Q: The target is signal peptidase I from Actinoplanes, with this sequence: MSWSASTAPPVDSRGRRVPAVLRECWAAIFRRRWVAVVDGRSMEPTLSEGDRLLIRRCAPAGVRRGDIVVAREPLSTLPGRLVVKRAVAVPGDPVPPRLGLAGDVVPEGALVVLGDNPDQSRDSRDFGYLPASHLLGVAVRTLIT

The starting minibinder is: EPRLFDIELYIKMDDDGYSPATIEDLDTGEEFKVKAYFDEDNNLVVFHEGKEYRFNLEYEEER

A: All structures and binding effects discussed here are computed rather than measured.

Q: With the starting design as the reference, the first mutant is D39M+E61D. The backbone of binder Asp39 hydrogen-bonds to target Arg72, while Glu61 has no steady partner. Should the pair go into affinity maturation?

A: No; it is predicted to undermine binding severely. No reliable bound arrangement emerges. Methionine could make the same backbone bond, so the contacts don't explain the loss.

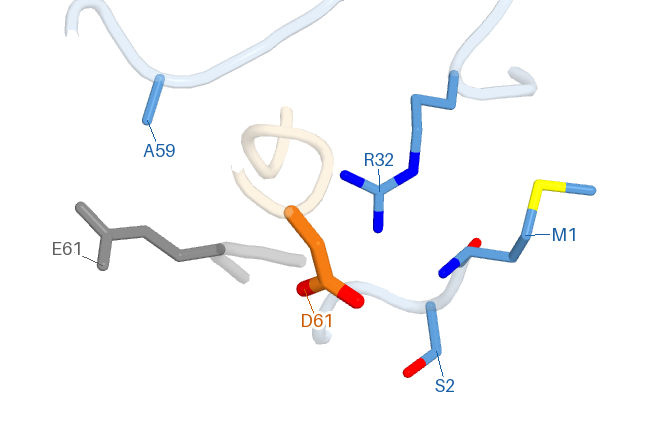
E61D overlaid on the reference pose, with the old side chain gray, the new one orange, and target Met1, Ser2, Arg32 and Ala59 blue. Here and below, any dashes link polar atoms that lie close in one sampled model; the text goes by what most predictions agree on, which may be fewer bonds.

Q: F38E+E40K changes binder Phe38, which rests against target Trp34 and Leu136, and Glu40, whose backbone bonds to target Arg72. Can it be regarded as beneficial?

A: No, it is predicted to be highly detrimental, and the binder cannot be placed with confidence. A charge on that hydrophobic patch is a plausible cause, though lysine near Arg72 may also contribute.

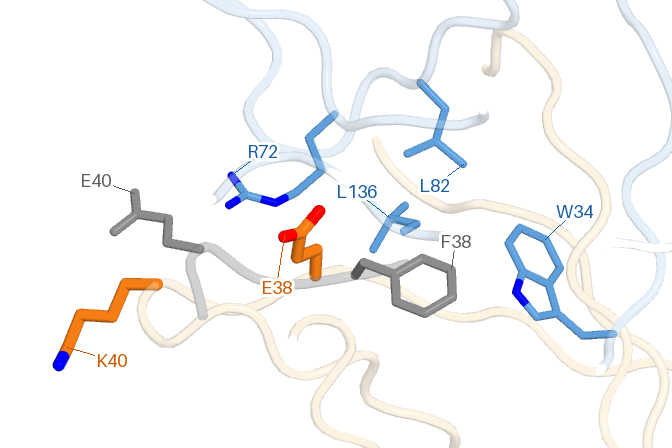
F38E+E40K overlaid on the reference pose, with target Trp34, Arg72, Leu82 and Leu136.

Q: Is L4V+F5G a gain-of-binding mutant? Binder Leu4 touches target Ile29; Phe5 touches target Ala28 and Phe30 and pairs with the backbone of Ile29 and Arg31.

A: No, predicted binding falls sharply, leaving no dependable model of the complex. Glycine removes the ring and favors strands poorly, so it may loosen the pairing, although valine's share is unknown.

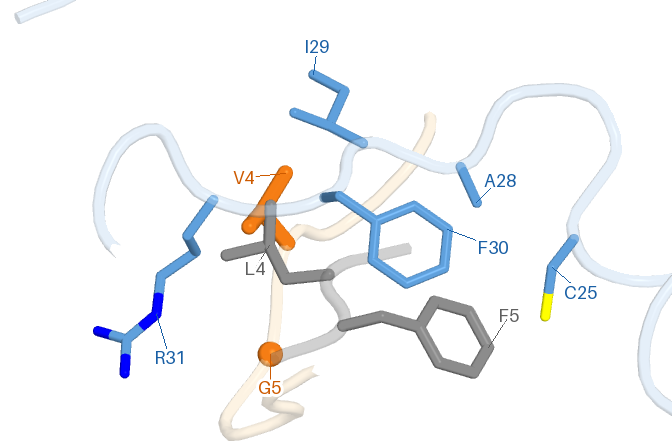
L4V+F5G overlaid on the reference pose, with target Ala28, Ile29, Phe30 and Arg31.

Q: Binder Ile11 nestles among target Ala36, Val37, Asp39, Leu82 and Val84, and binder Leu26 meets target Arg31. Is I11G+L26V worth taking forward?

A: No; it is expected to weaken binding. The binder shifts, and its Glu60 reaches target Arg33 and Arg56. Val26 still meets Arg31, but Gly11 keeps only the backbone bond to target Val37, suggesting that the vacated hydrophobic pocket is the cost.

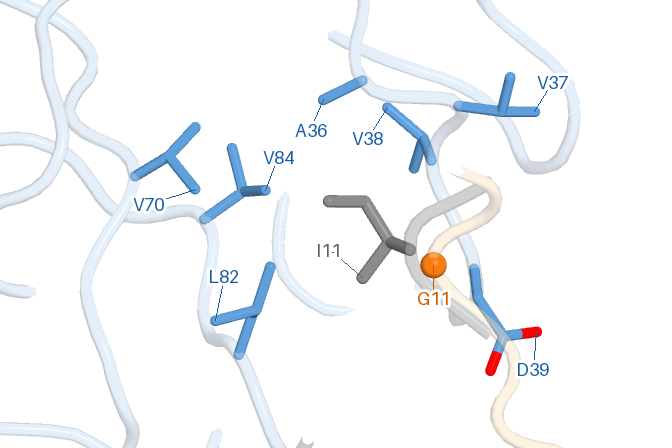
I11G among target Ala36, Val37, Leu82 and Val84.

Q: Does R54F+E58M help engagement? Binder Arg54 has no stable contact, and Glu58 only grazes target Arg57.

A: No, the prediction is unfavorable. In a shifted pose, Phe54 merely brushes target Met1, Trp3 and Trp26, and Met58 skims target Ile29 through Arg32 and Arg57. The pair seems to trade charges for hydrophobic surface that finds little to bury against.

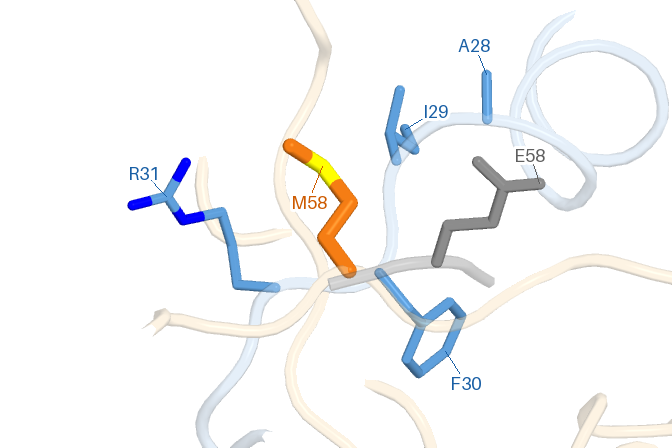
E58M near target Ala28 through Arg31, with the old binder overlaid on the new pose.

Q: Does F5L+D6E gain binding? Binder Phe5 lies against target Ala28 and Phe30, and Asp6 forms a salt bridge with target Arg31.

A: No, predicted binding is about the same, so the reference stays. Leu5 preserves the packing and backbone bonds and adds target Val21, while Glu6 keeps the bridge. A nonaromatic hydrophobe and a longer acid apparently suffice here.

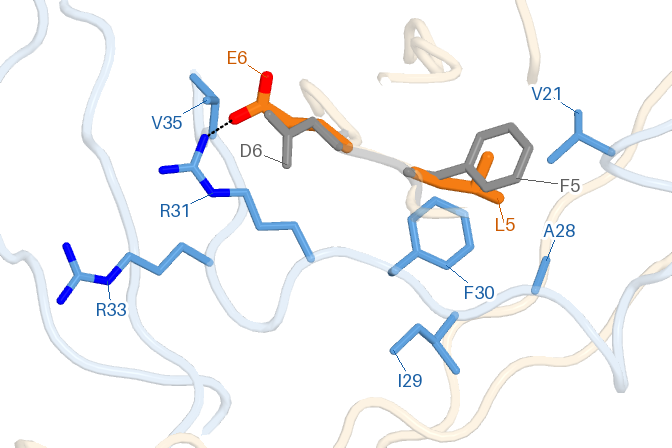
F5L+D6E beside target Val21, Ala28, Phe30 and Arg31.

Q: D6Y+E60L+E61R replaces that bridging Asp6, the unengaged Glu61, and Glu60, which lightly touches target Trp3 and Arg32. Does it belong in affinity maturation?

A: No; modelled binding is far poorer. Tyr6 leans on target Val35 instead of bridging to Arg31, and Leu60 and Arg61 make only glancing contacts. The binder moves and loses its backbone pairing with target Ile29. Removing acids beside an arginine-rich surface may be responsible.

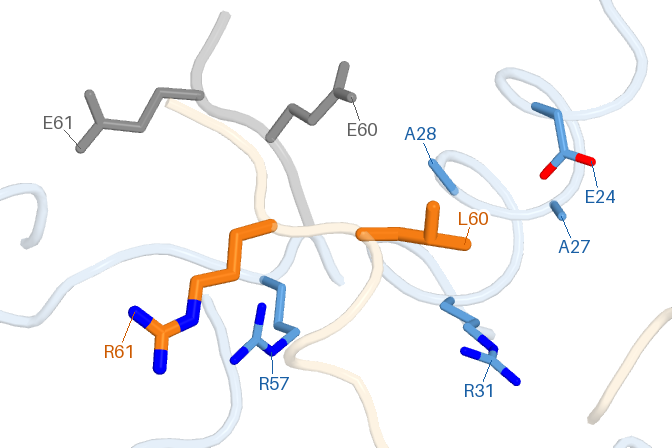
E60L+E61R near target Ala27, Arg31 and Arg57, with the old binder overlaid on the new pose.

Q: Is D6Y+E8Y beneficial? Besides Asp6, it changes binder Glu8, which lies across target Val35 and Val37 and forms a salt bridge with Arg52.

A: No, it is computed to be strongly detrimental. Tyr6 touches target Val35 and Leu143, and Tyr8 retains the valine contacts and hydrogen-bonds to Arg52. However, the salt bridges vanish, and the start of the binder slips off target Ile29. Aromatic packing seems a poor replacement for charge pairing here.

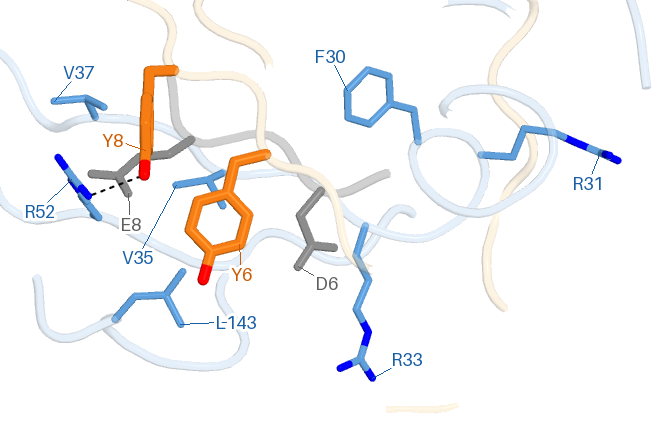
D6Y+E8Y beside target Arg31, Val35, Val37, Arg52 and Leu143.

Q: Binder Met13 contacts target Gly80 and Arg81, and binder Tyr59 contacts target Arg57 and Cys58. Would M13D+Y59F count as a gain?

A: No, it loses predicted binding. The pose changes, Asp13 hardly reaches Arg81 despite its opposite charge, and Phe59 has no lasting contact. Lost packing in either loop could account for this.

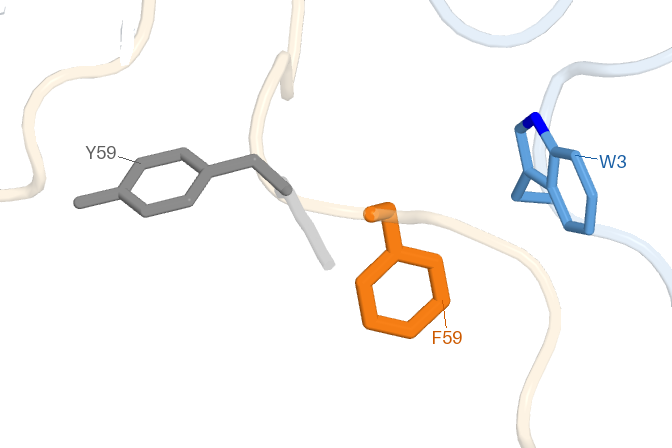
Y59F with target Trp3, the old binder overlaid on the new pose.

Q: Should D6E+I11G+L26V advance? Binder Asp6 and Leu26 both engage target Arg31, and Ile11 fills the pocket by target Leu82 and Val84.

A: No; a large loss of binding is predicted, with no trustworthy pose. Emptying the pocket probably hurts again. Why adding D6E, tolerated alongside F5L, makes I11G+L26V worse is unexplained.

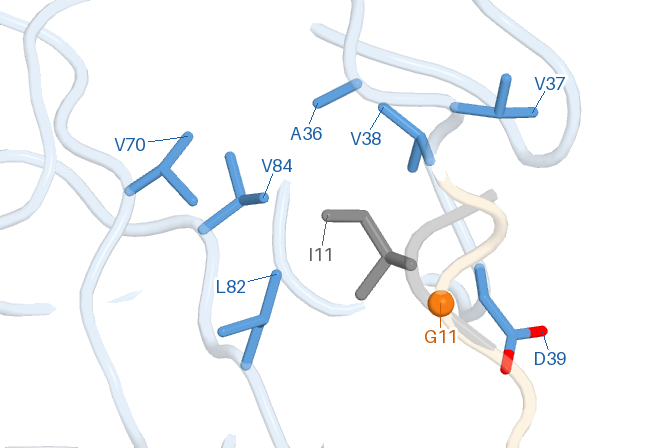
I11G with target Ala36, Val37, Val70, Leu82 and Val84.

Q: Can I23F+F55Y+N56S improve engagement? Binder Ile23 and Phe55 both touch target Phe30, Phe55 also meets target Pro10, and Asn56 grazes target Ser6.

A: No, it is expected to do substantial harm. Phe23 turns to target Val21 and Cys25, Tyr55 to target Leu22, Cys25 and Trp26, and Ser56 finds no partner. Contacts with target Ile29 also go. The larger side chains may not fit together around Phe30, displacing the binder.

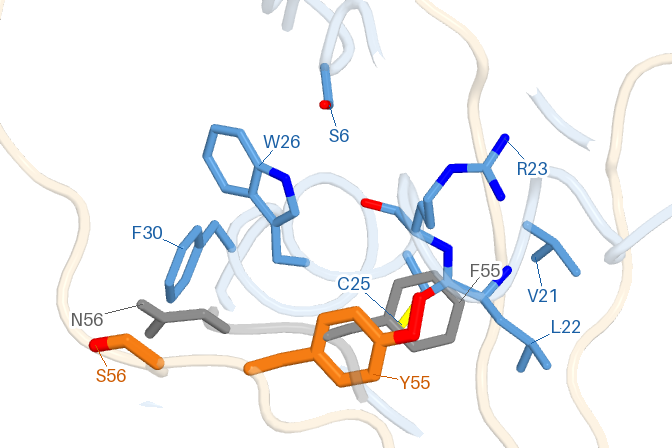
F55Y+N56S with target Ser6, Leu22, Cys25, Trp26 and Phe30.

Q: Binder Arg3 forms a salt bridge with target Glu24, touches Cys25 and pairs with the Ile29 backbone. Binder Glu8 bridges to target Arg52, and Leu26 meets target Arg31. Is R3F+E8S+L26F a gain?

A: No, computed binding drops steeply. Neither phenylalanine holds a contact, Ser8 only brushes target Val35, and binder Phe5 loses its backbone bonds as the pose shifts. The lost salt bridges may have helped align the strand, but no substitution is isolated.

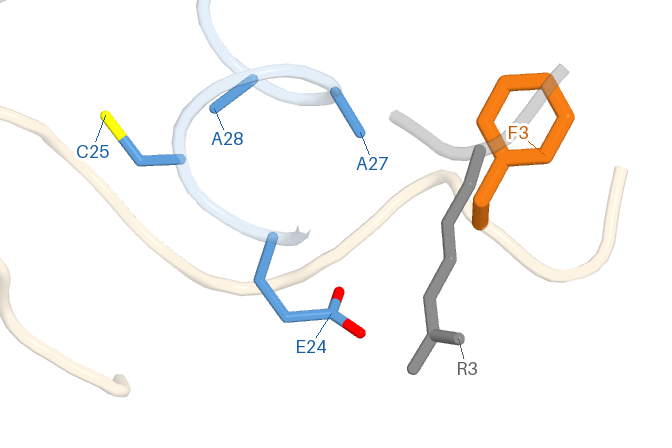
R3F near target Glu24, Cys25, Ala27 and Ala28.

Q: Is P2Q+M13Q+L44I a candidate for maturation? Binder Pro2 rests on target Ile29, Met13 on target Gly80 and Arg81, and Leu44 on target Phe30.

A: No; it is predicted to damage binding badly, and no convincing complex results. Polar glutamines and a differently branched side chain might disturb packing at several places at once.

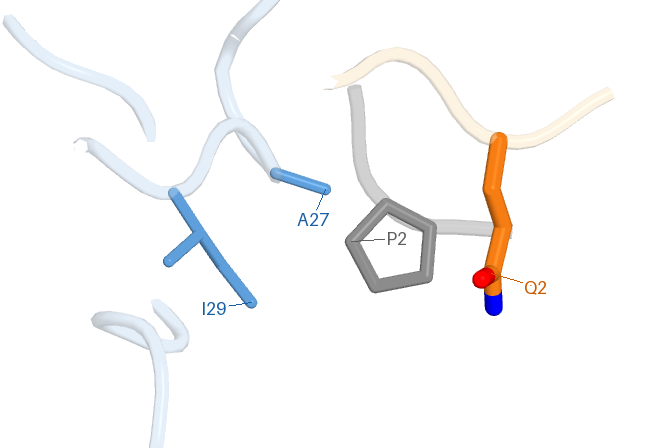
P2Q overlaid on the reference pose, with target Ala27 and Ile29.

Q: Is K12R+M13N helpful? Binder Lys12 lies against target Asp39, next to Met13 on target Gly80 and Arg81.

A: No, modelled binding declines. Arg12 gains a salt bridge with Asp39, but Asn13 keeps only Arg81, and binder Ile11 loses packing against target Val37 and Asp39. Poorer loop packing may outweigh the new bridge, consistent with the other polar replacements of Met13.

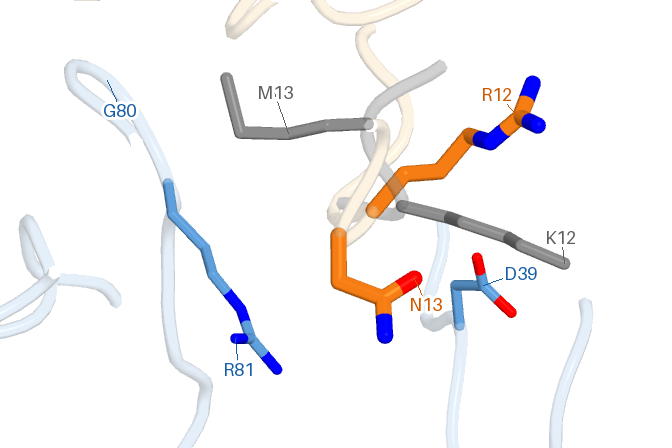
K12R+M13N beside target Asp39, Gly80 and Arg81.

Q: Should I11L+E60D be considered a gain-of-binding mutant? Binder Ile11 occupies the hydrophobic pocket, and Glu60 skims target Trp3 and Arg32.

A: Yes, it gains predicted binding and becomes the reference. Leu11 retains target Ala36, Val37, Leu82 and Val84. In an adjusted pose, Asp60 forms a salt bridge with target Arg33, lies against Arg32 and Arg56, and bonds through its backbone to Arg56 and Arg57. The shorter acid may anchor the tail while leucine keeps the pocket filled, though their contributions cannot be separated.

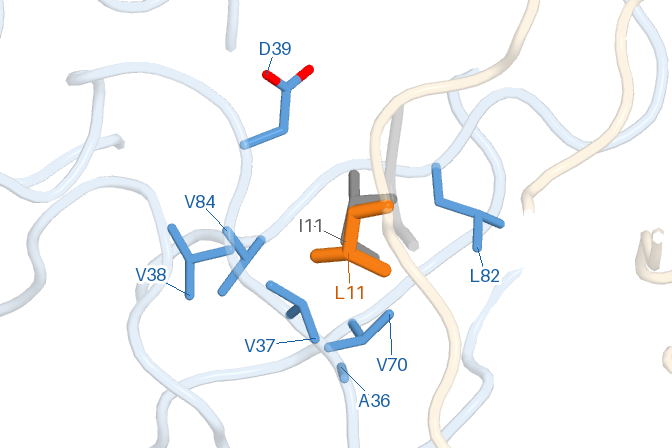
I11L among target Ala36, Val37, Leu82 and Val84.

Q: In this reference, binder Arg3 and Leu4 engage target Ile29, and Asp60 sits among those arginines. Should R3W+L4N+D60N be carried forward?

A: No; it is expected to undermine binding. Trp3 settles against target Glu24 and Ala28, Asn4 disengages, and Asn60 only grazes target Arg57 and Ala59. Backbone pairing with Ile29 is lost as the binder moves. Both ends of the chain appear less securely held.

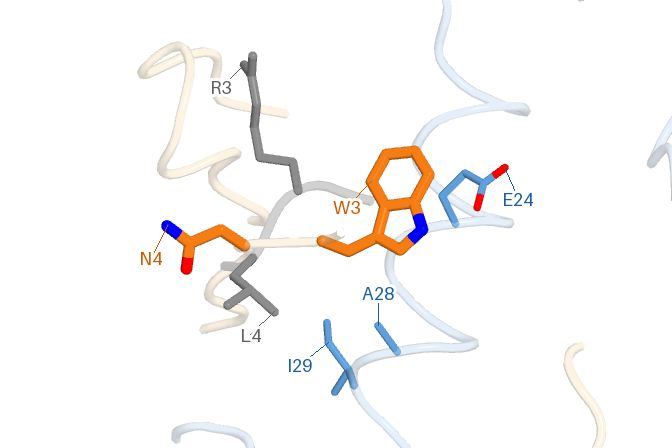
R3W+L4N beside target Glu24, Ala28 and Ile29.

Q: Does F38I+K51I benefit engagement? Binder Phe38 now touches target Trp34, Arg72, Leu82 and Leu136, while Lys51 has no steady partner.

A: No, it is predicted to be about neutral, and the reference is unchanged. Ile38 keeps those contacts except Trp34, and Ile51 stays unengaged. Given the earlier result with glutamate, position 38 may need hydrophobicity more than a ring.

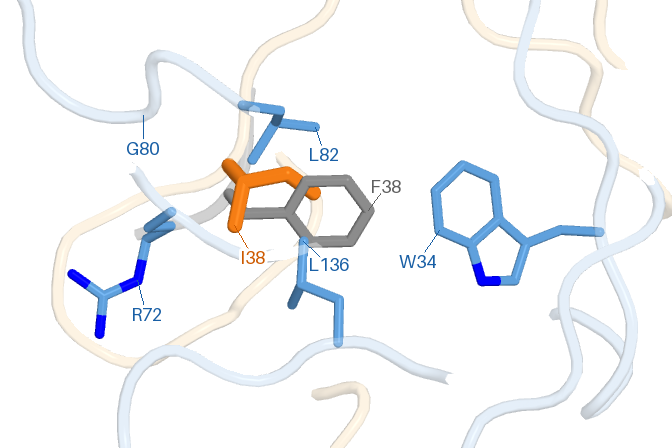
F38I beside target Trp34, Arg72, Leu82 and Leu136.

Q: Binder Ile7 and Leu57 both contact target Phe30, and Leu26 contacts target Arg31. Does I7V+L26V+L57H gain binding?

A: Yes, predicted binding improves, making this the reference. Val7 keeps Phe30 and the backbone bond to target Val35, Val26 keeps Arg31, and His57 moves to target Arg57. With the shift, binder Phe38 reaches Phe30, binder Phe5 and Ile23 leave it, and Asn56 pairs with the backbone of target Ala28. This repacking may underlie the gain, but no single substitution can be credited.

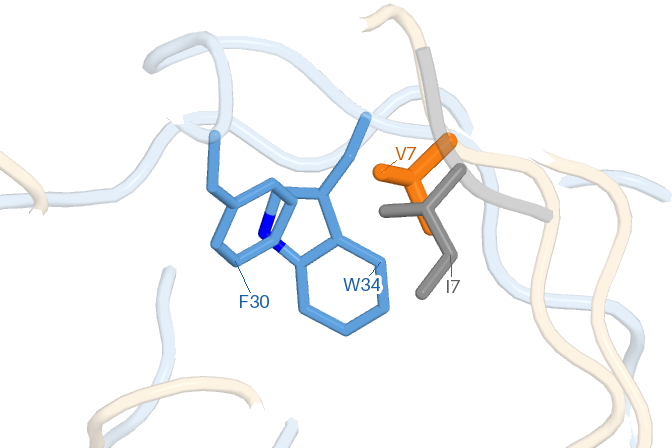
I7V beside target Phe30 and Trp34.

Q: Which design is best overall?

A: The one carrying I7V+I11L+L26V+L57H+E60D, which has a confidently modelled interface and is predicted to bind far better than the start: EPRLFDVELYLKMDDDGYSPATIEDVDTGEEFKVKAYFDEDNNLVVFHEGKEYRFNHEYDEER

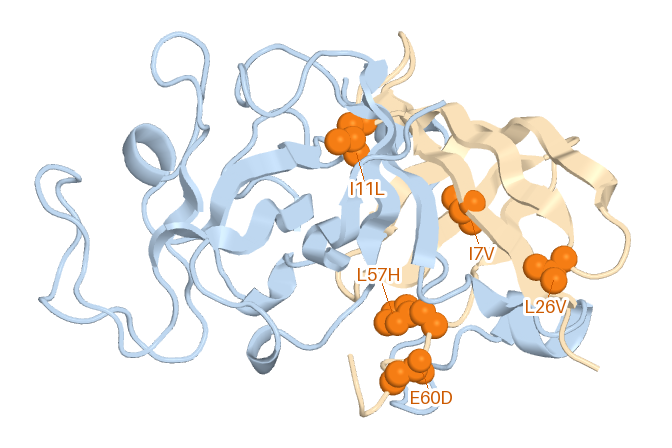
The whole final complex, with the target pale blue, the binder pale orange and the substituted side chains as orange spheres.

Q: What does this target want from a binder?

A: The predictions favor backbone pairing between binder residues 3 to 11 and the target stretch from Ala27 to Val37. Along it, they favor hydrophobic side chains at binder positions 4, 5 and 7, and acids at 6 and 8 facing target Arg31 and Arg52. Leucine or isoleucine at 11 fills the pocket by target Leu82 and Val84, and methionine at 13 covers target Gly80 and Arg81.

Elsewhere, they favor a hydrophobe at binder position 38 near target Leu136, with binder Leu44 and Phe55 around target Phe30. Binder Leu9, Tyr10 and Asn42 also hold contacts, though no mutant varies them. In the tail, His57 and Asp60 each accompany a gain, but Asp60's arginine contacts do not persist in the final model.

The predictions disfavor glycine at binder positions 5 or 11, loss of the acids at 6 and 8, polar replacements at 13, charge at 38 and extra bulk at 23 and 55. Because the substitutions come in groups, each of these preferences remains an inference.